# Designing a minibinder against an Actinomycetota flavodoxin domain-containing protein

The target is a flavodoxin domain-containing protein from Actinomycetota, possibly a single domain of it.

Target sequence: MSLRILICFHSGEGQTAKVVDRMREVLEAAGCEVVVSQAGDDPSPEGFDGVIVGDSIHAGQHSRALKRWIARHGDALDASPVALFQVSLTSADSDEEHTAEAQQMVSRLLDATGLDPDLVAMFAGAIAFTRYGWLKRRMMAKIAAERTGGAEPDTSHDIEYTDWDEVEHFARDALAVFQHAG

Starting binder: QEEVRGFFLDRKSGRAWAQVEKDGFTTYEFLKNYSIEEKKEFLEKHRDSIKVFINEERVTVEEAKKELDSQ

The two are predicted to dock like this:
């Protein structure tokens, strides 16, 4: 019997959408029926065996669209197993005290929305230089340079920090959680 | 290849979750439906491998157990 999974997400610069696409591929290859929807389209989580919720972090905050969606569908989400992931540049450096910082962002989301996830992951994002205007490109080039020890980045291309093996592993962990909830 | 590396407690809500490393990858597993005593047993079981936090502040296992008793 195949599981039916909803992936509901918000993506500011497109990286979260890429993460979702990879997770869908993994879950479909495992035999799941997967529905992908953005939070702004207000999908119903009713009728799914598991829900994956994903967000991109901007300026230290979860998106308003995702928070509203979670709050609106609280009863259905409470009745479902839930895996949550967030995508941010702060997760690209795993050896700093920012682990507690990233955890605080999740905790604030849970307090604000009442979401009660079973599993959470924090993925490194990307610097989408090719989508930036001159001012943001200059600011983000400084941030990227600090991550590489001061070397000037090539801002004519995007930089991905996302570990795709990690994304795939999370999809499999989420599936395992959903299978045992049933 | 699964190891618990961290334990996090939100003072306000009483939520607890564990940082788990599996095959070199990190996920966070929530201790939903754990009693206070089960959370304390979890802390004790993993004492030698975990960093423990209340909110943003690193604490000892004993401080976390004391906070759990006050929940």
């Amino acid at each position: 019997m195949s599981l039916r999974i909803l992936i509901c997400f918000h993506s500011g610069e497109g990286q979260t959408a890429k993460v979702v696409d990879r997770m869908r591929e993994v879950l479909e290859a495992a035999g799941c029926e997967v529905v992908v929807s953005q939070a702004g389209d207000d999908p119903s989580p009713e009728g799914f065996d598991g829900v994956i919720v994903g967000d991109s972090i901007h300026a230290g905050q979860h998106s308003r669209a995702l928070k509203r969606w979670i709050a609106r569908h609280g009863d259905a989400l409470d009745a479902s197993p839930v895996a949550l992931f967030q995508v941010s540049l702060t997760s690209a450096d795993s050896d700093e005290e920012h682990t507690a910082e990233a955890q605080q962002m999740v905790s604030r989301l849970l307090d604000a929305t009442g979401l009660d996830p079973d599993l959470v992951a924090m993925f490194a994002g990307a610097i989408a230089f090719t989508r930036y205007g001159w001012l943001k490109r200059r600011m983000m080039a400084k941030i990227a340079a600090e991550r590489t020890g001061g070397a000037e980045p090539d801002t004519s291309h995007d930089i991905e920090y996302t570990d795709w093996d990690e994304v795939e592993h999370f999809a499999r962990d989420a599936l395992a959680v959903f299978q045992h909830a049933g | 290849q699964e190891e618990v590396r961290g334990f996090f407690l939100d003072r306000k809500s009483g939520r607890a979750w564990a940082q788990v490393e599996k095959d070199g990858f990190t996920t966070y597993e929530f201790l939903k439906n754990y009693s206070i005593e089960e959370k304390k047993e979890f802390l004790e079981k993993h004492r030698d491998s975990i960093k423990v936090f209340i909110n943003e502040e690193r604490v000892t296992v004993e401080e976390a157990k004391k906070e759990l008793d006050s929940q």

Every structure and outcome here is a computed view of the interface, and none is a laboratory measurement.

## 1. F30Y

The starting binder is the first template, meaning the best design so far. Its F30 touches target L110, P117, D118 and V120, with a backbone hydrogen bond to D118. What does F30Y do?

Prediction: The design ranks better and becomes the template. Y30 keeps only P117, while the binder shifts, bringing its R5 to target E96 and its F8 to target E96 and T99. The benefit may come from this repositioning.

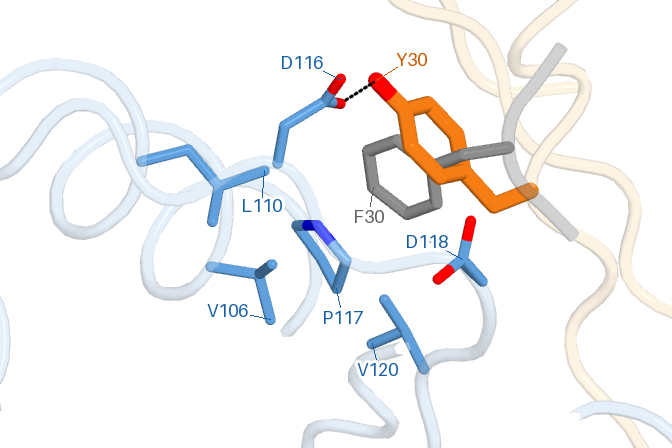
F30Y, with the old side chain gray, the new one orange, and target V106, L110, D116, P117, D118 and V120 blue. Dashes in these pictures mark polar contacts in a single prediction; the discussion ignores those that don't recur across predictions.

## 2. R5P and F8I

In the binder's first strand, R5 forms a salt bridge with target E96, and F8 lies against target E96, T99, A100 and Q103. How do R5P and F8I fare together?

Prediction: They rank far worse, and the binder cannot be placed reliably. Proline may disrupt the strand and isoleucine may cover less of the target helix, but their effects cannot be separated.

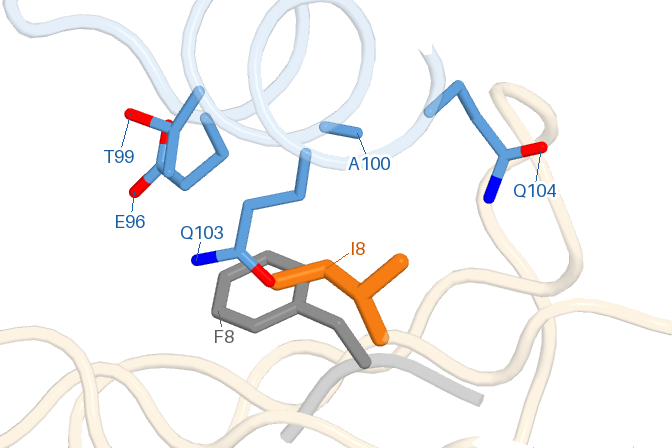
F8I beside target E96, T99, A100, Q103 and Q104.

## 3. R15Q

Binder R15, in the second strand, leans on target L110 and forms a salt bridge with D111. What follows from R15Q?

Prediction: Predicted affinity falls sharply, and no dependable binding arrangement emerges. Shorter and uncharged, glutamine probably supplies neither arginine's attraction to D111 nor its long nonpolar stem.

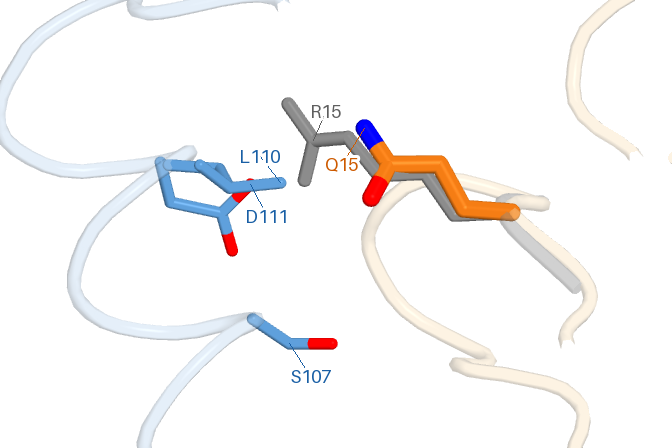
R15Q laid onto the earlier design's pose, with target S107, L110 and D111.

## 4. R15M

The template retains R15 against target L110 and D111. How does R15M compare?

Prediction: This replacement is predicted to impair binding. M15 touches target S107 and L110, and binder K12 takes up a salt bridge with D111. Methionine seems to preserve the nonpolar contact, while the substitute charge pair apparently falls short.

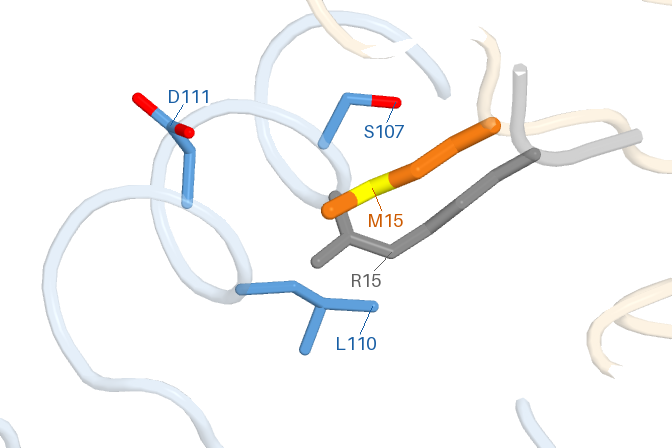
R15M beside target S107, L110 and D111.

## 5. R58P

R58, in a binder loop, only grazes target E97. Does R58P matter?

Prediction: It is predicted to be beneficial and is carried forward. P58 makes no lasting target contact, but the binder moves: its Y28 pairs backbones with target V120 and its K22 reaches target H169, while its R5 and F8 leave E96. Proline may act indirectly by stiffening the loop.

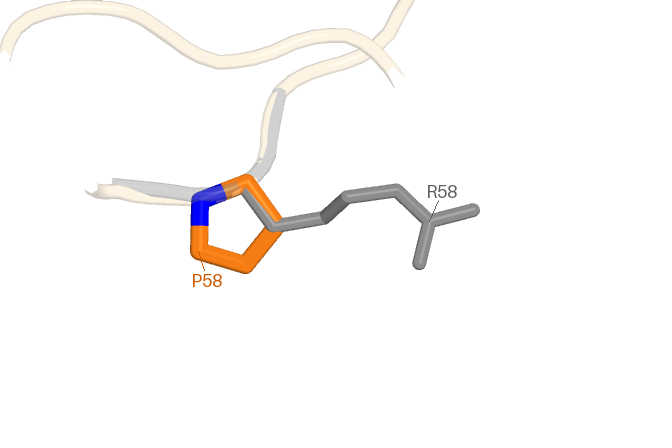
R58P, with the old binder laid onto the new pose and no target residue near enough to draw.

## 6. F25M

Binder F25, in the third strand, rests on target helix residues D165, E166 and H169. What is the effect of F25M?

Prediction: The replacement is predicted to be neutral, so the template stays. The binder shifts, and M25 holds E166 and H169 but loses D165. An aromatic ring appears unnecessary here.

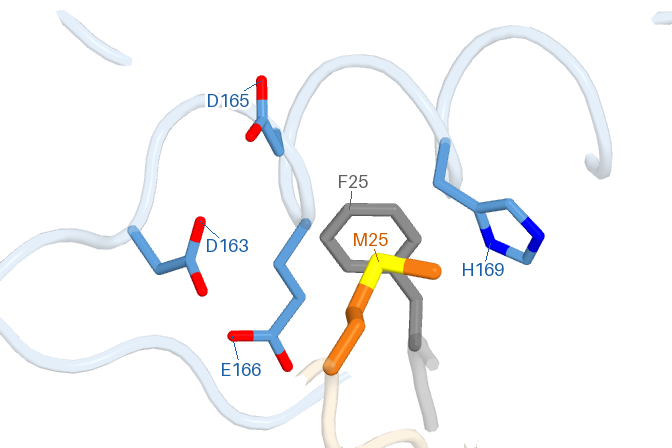
F25M beside target D163, D165, E166 and H169.

## 7. T27Q

On the same strand, binder T27 brushes target L119, V120, F170 and D173. How does T27Q rank?

Prediction: It ranks about the same and is not kept. Q27 lies against L119, F170 and D173 and hydrogen-bonds to D173. The contacts do not explain why this closer fit brings no gain.

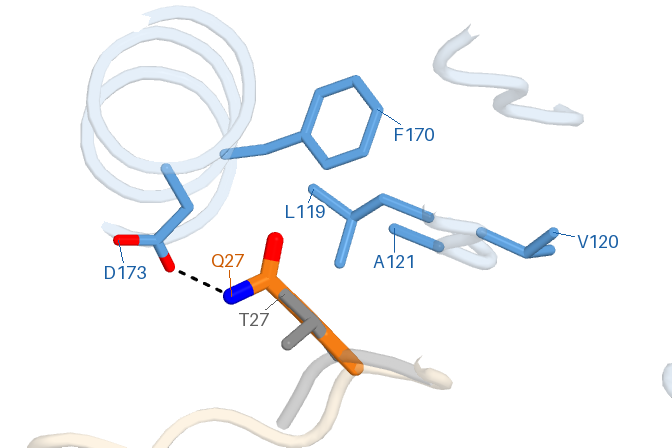
T27Q beside target L119, V120, A121, F170 and D173.

## 8. F25L and E56V

Binder F25 touches target D165, E166 and H169, while binder loop residue E56 hydrogen-bonds to target Q104. What happens with F25L and E56V?

Prediction: Predicted affinity rises, and both enter the template. The binder shifts, with L25 keeping all of phenylalanine's partners and V56 meeting target E101. Removing a negative charge near this acidic helix may help, as may leucine's shape, but neither replacement is tested alone.

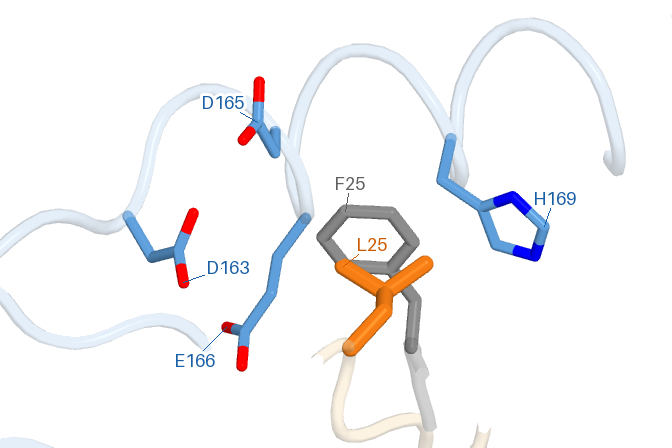
F25L beside target D163, D165, E166 and H169.

## 9. K51E

Binder K51, in the fourth strand, forms a salt bridge with target E96. What does K51E do?

Prediction: It is predicted to be strongly deleterious. E51 remains against E96, so the likely cause is an attraction turned into repulsion between carboxylates.

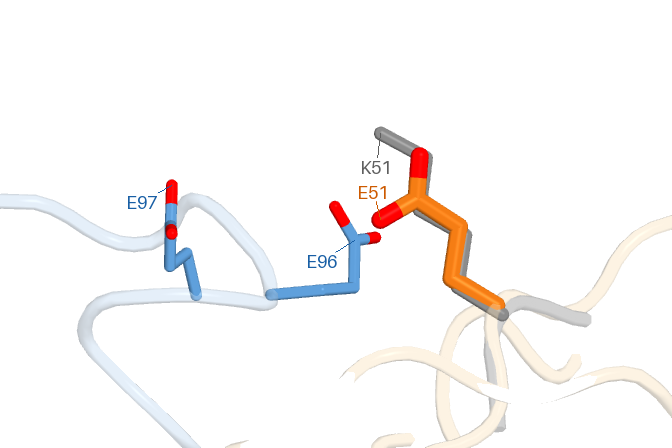
K51E beside target E96 and E97.

## 10. Q19E

Binder Q19, in the second strand, hydrogen-bonds to target T99 and the backbone of S94. How does Q19E fare?

Prediction: The design ranks far worse. E19 loses those bonds and sits against target E96. Glutamate lacks glutamine's hydrogen-bond donor and adds a like charge, and both probably contribute.

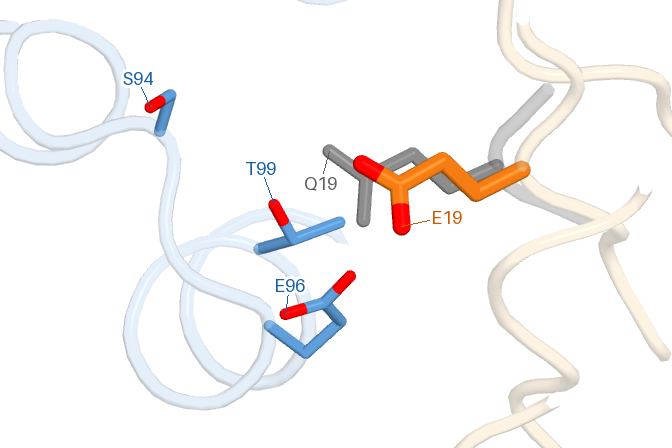
Q19E beside target S94, E96 and T99.

## 11. W17M

Also in the second strand, binder W17 contacts target Q103. What follows from W17M?

Prediction: The replacement is predicted to improve binding and joins the template. M17 touches target V120 as well as Q103, while binder T26, Y28 and K32 gain contacts with target E166, A121 and D116, respectively. A slimmer, flexible side chain may let the surfaces settle together.

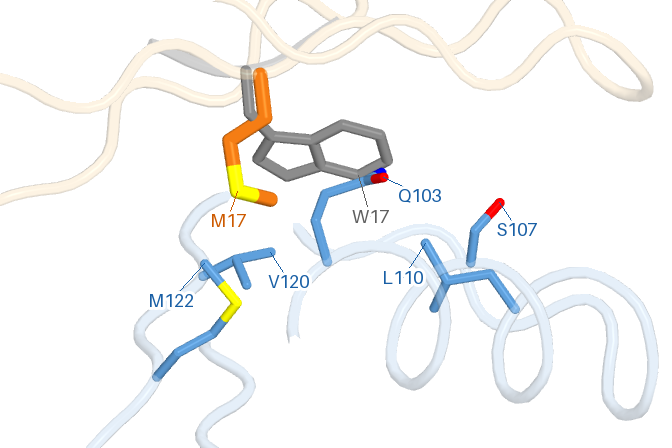
W17M beside target Q103, S107, L110, V120 and M122.

## 12. F8Y

Binder F8 covers target E96, T99, A100 and Q103. What is the effect of adding a hydroxyl with F8Y?

Prediction: Predicted affinity falls. Y8 loses E96, and binder Q19 loses its hydrogen bonds to target S94 and T99. The hydroxyl may unsettle this corner enough to outweigh new bonds along the binder's third strand.

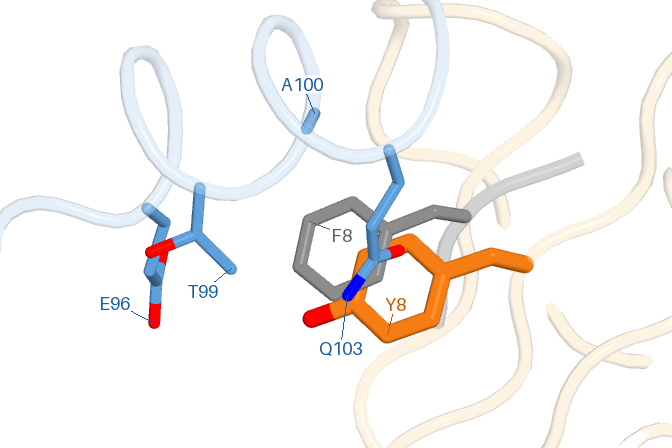
F8Y beside target E96, T99, A100 and Q103.

## 13. Y30G and N55E

Binder Y30 lies against target P117 and V120, and binder loop residue N55 against target Q104. How do Y30G and N55E rank together?

Prediction: The pair ranks far worse. G30 makes only a backbone hydrogen bond to target D118, and E55 finds no stable partner. The missing ring, a floppier strand or extra negative charge could each be responsible.

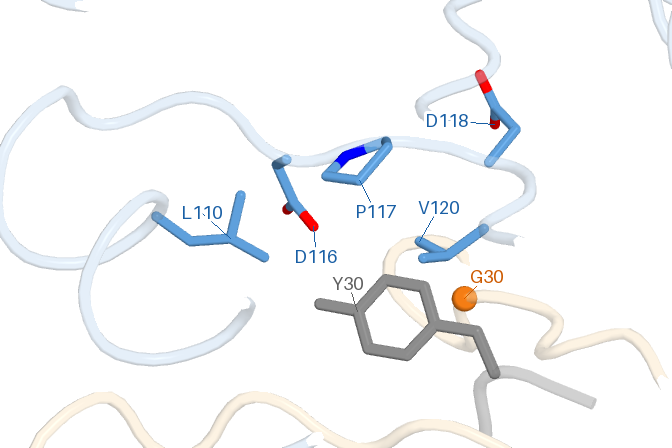
Y30G beside target L110, D116, P117, D118 and V120.

## 14. T26W

Binder T26, in the third strand, makes a backbone hydrogen bond to target E166. What happens with T26W?

Prediction: It is predicted to be harmful. W26 loses the bond and scarcely reaches E166, and binder Y28 leaves target A121. The bulky ring may disturb how the strand sits.

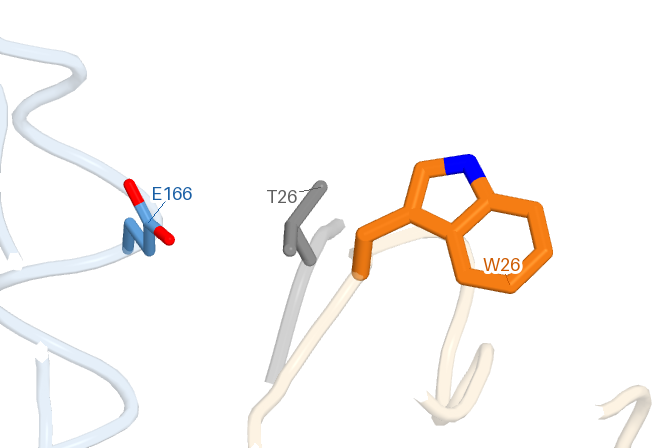
T26W beside target E166.

## 15. R15D

In this template, binder R15 hydrogen-bonds to target S107 as well as engaging L110 and D111. What does R15D do?

Prediction: Predicted affinity falls steeply. D15 retains only a faint contact with L110. Aspartate is probably too short for this patch, and its charge cannot pair with D111.

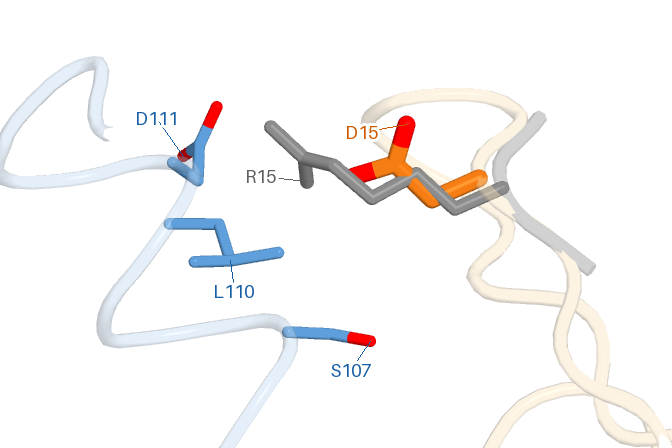
R15D beside target S107, L110 and D111.

## 16. R15E

Binder R15 still contacts target S107, L110 and D111. How does the longer acid in R15E fare?

Prediction: This design ranks far worse than the template, with no trustworthy placement on the target. Added length does not seem to compensate for a negative charge facing D111.

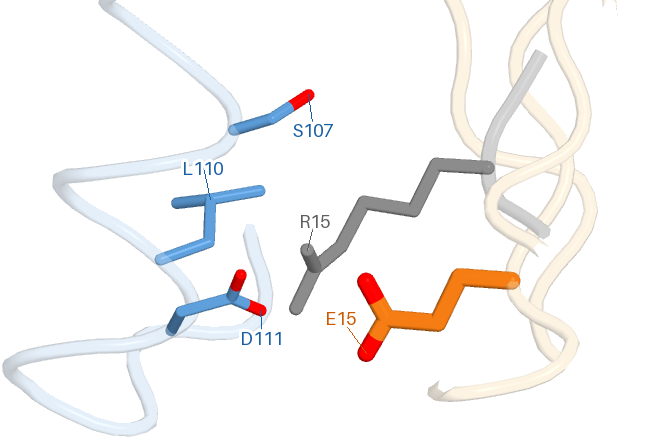
R15E beside target S107, L110 and D111.

## The resulting binder

Design 11 is the overall best, carrying W17M, F25L, F30Y, E56V and R58P. It ranks far better than the start, and its interface is predicted with confidence.

Final sequence: QEEVRGFFLDRKSGRAMAQVEKDGLTTYEYLKNYSIEEKKEFLEKHRDSIKVFINVEPVTVEEAKKELDSQ

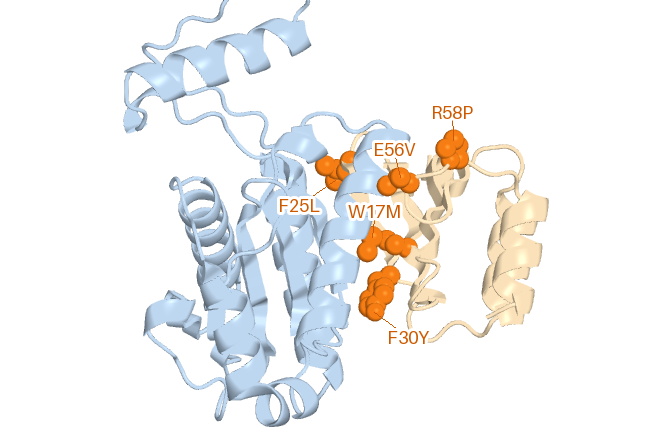
The final complex, with the target pale blue, the binder pale orange, and side chains that differ from the start as orange spheres.

## What this target wants from a binder

The predictions favor positive side chains facing the target's acids: lysine at binder position 51 for target E96, and arginine at binder position 15 for target D111. Arginine also reaches S107 and L110 and outranks every alternative tried, with methionine losing least. Binder position 19 appears to need a neutral hydrogen-bond donor for target S94 and T99.

Among the binder's packing positions, the predictions favor phenylalanine at 8 against the target helix from E96 to Q103, methionine at 17 against target Q103 and V120, and tyrosine at 30 against target P117. Binder position 25 accepts several nonpolar side chains near target H169, with leucine favored in combination with valine at 56. Proline at binder position 58 is predicted to help without a lasting contact.

The clearest things to avoid are acids at binder positions 15, 19 and 51, and the pairs R5P with F8I and Y30G with N55E. Tyrosine at 8 and tryptophan at 26 carry smaller predicted penalties. Extra contacts alone, as with T27Q, need not raise predicted affinity.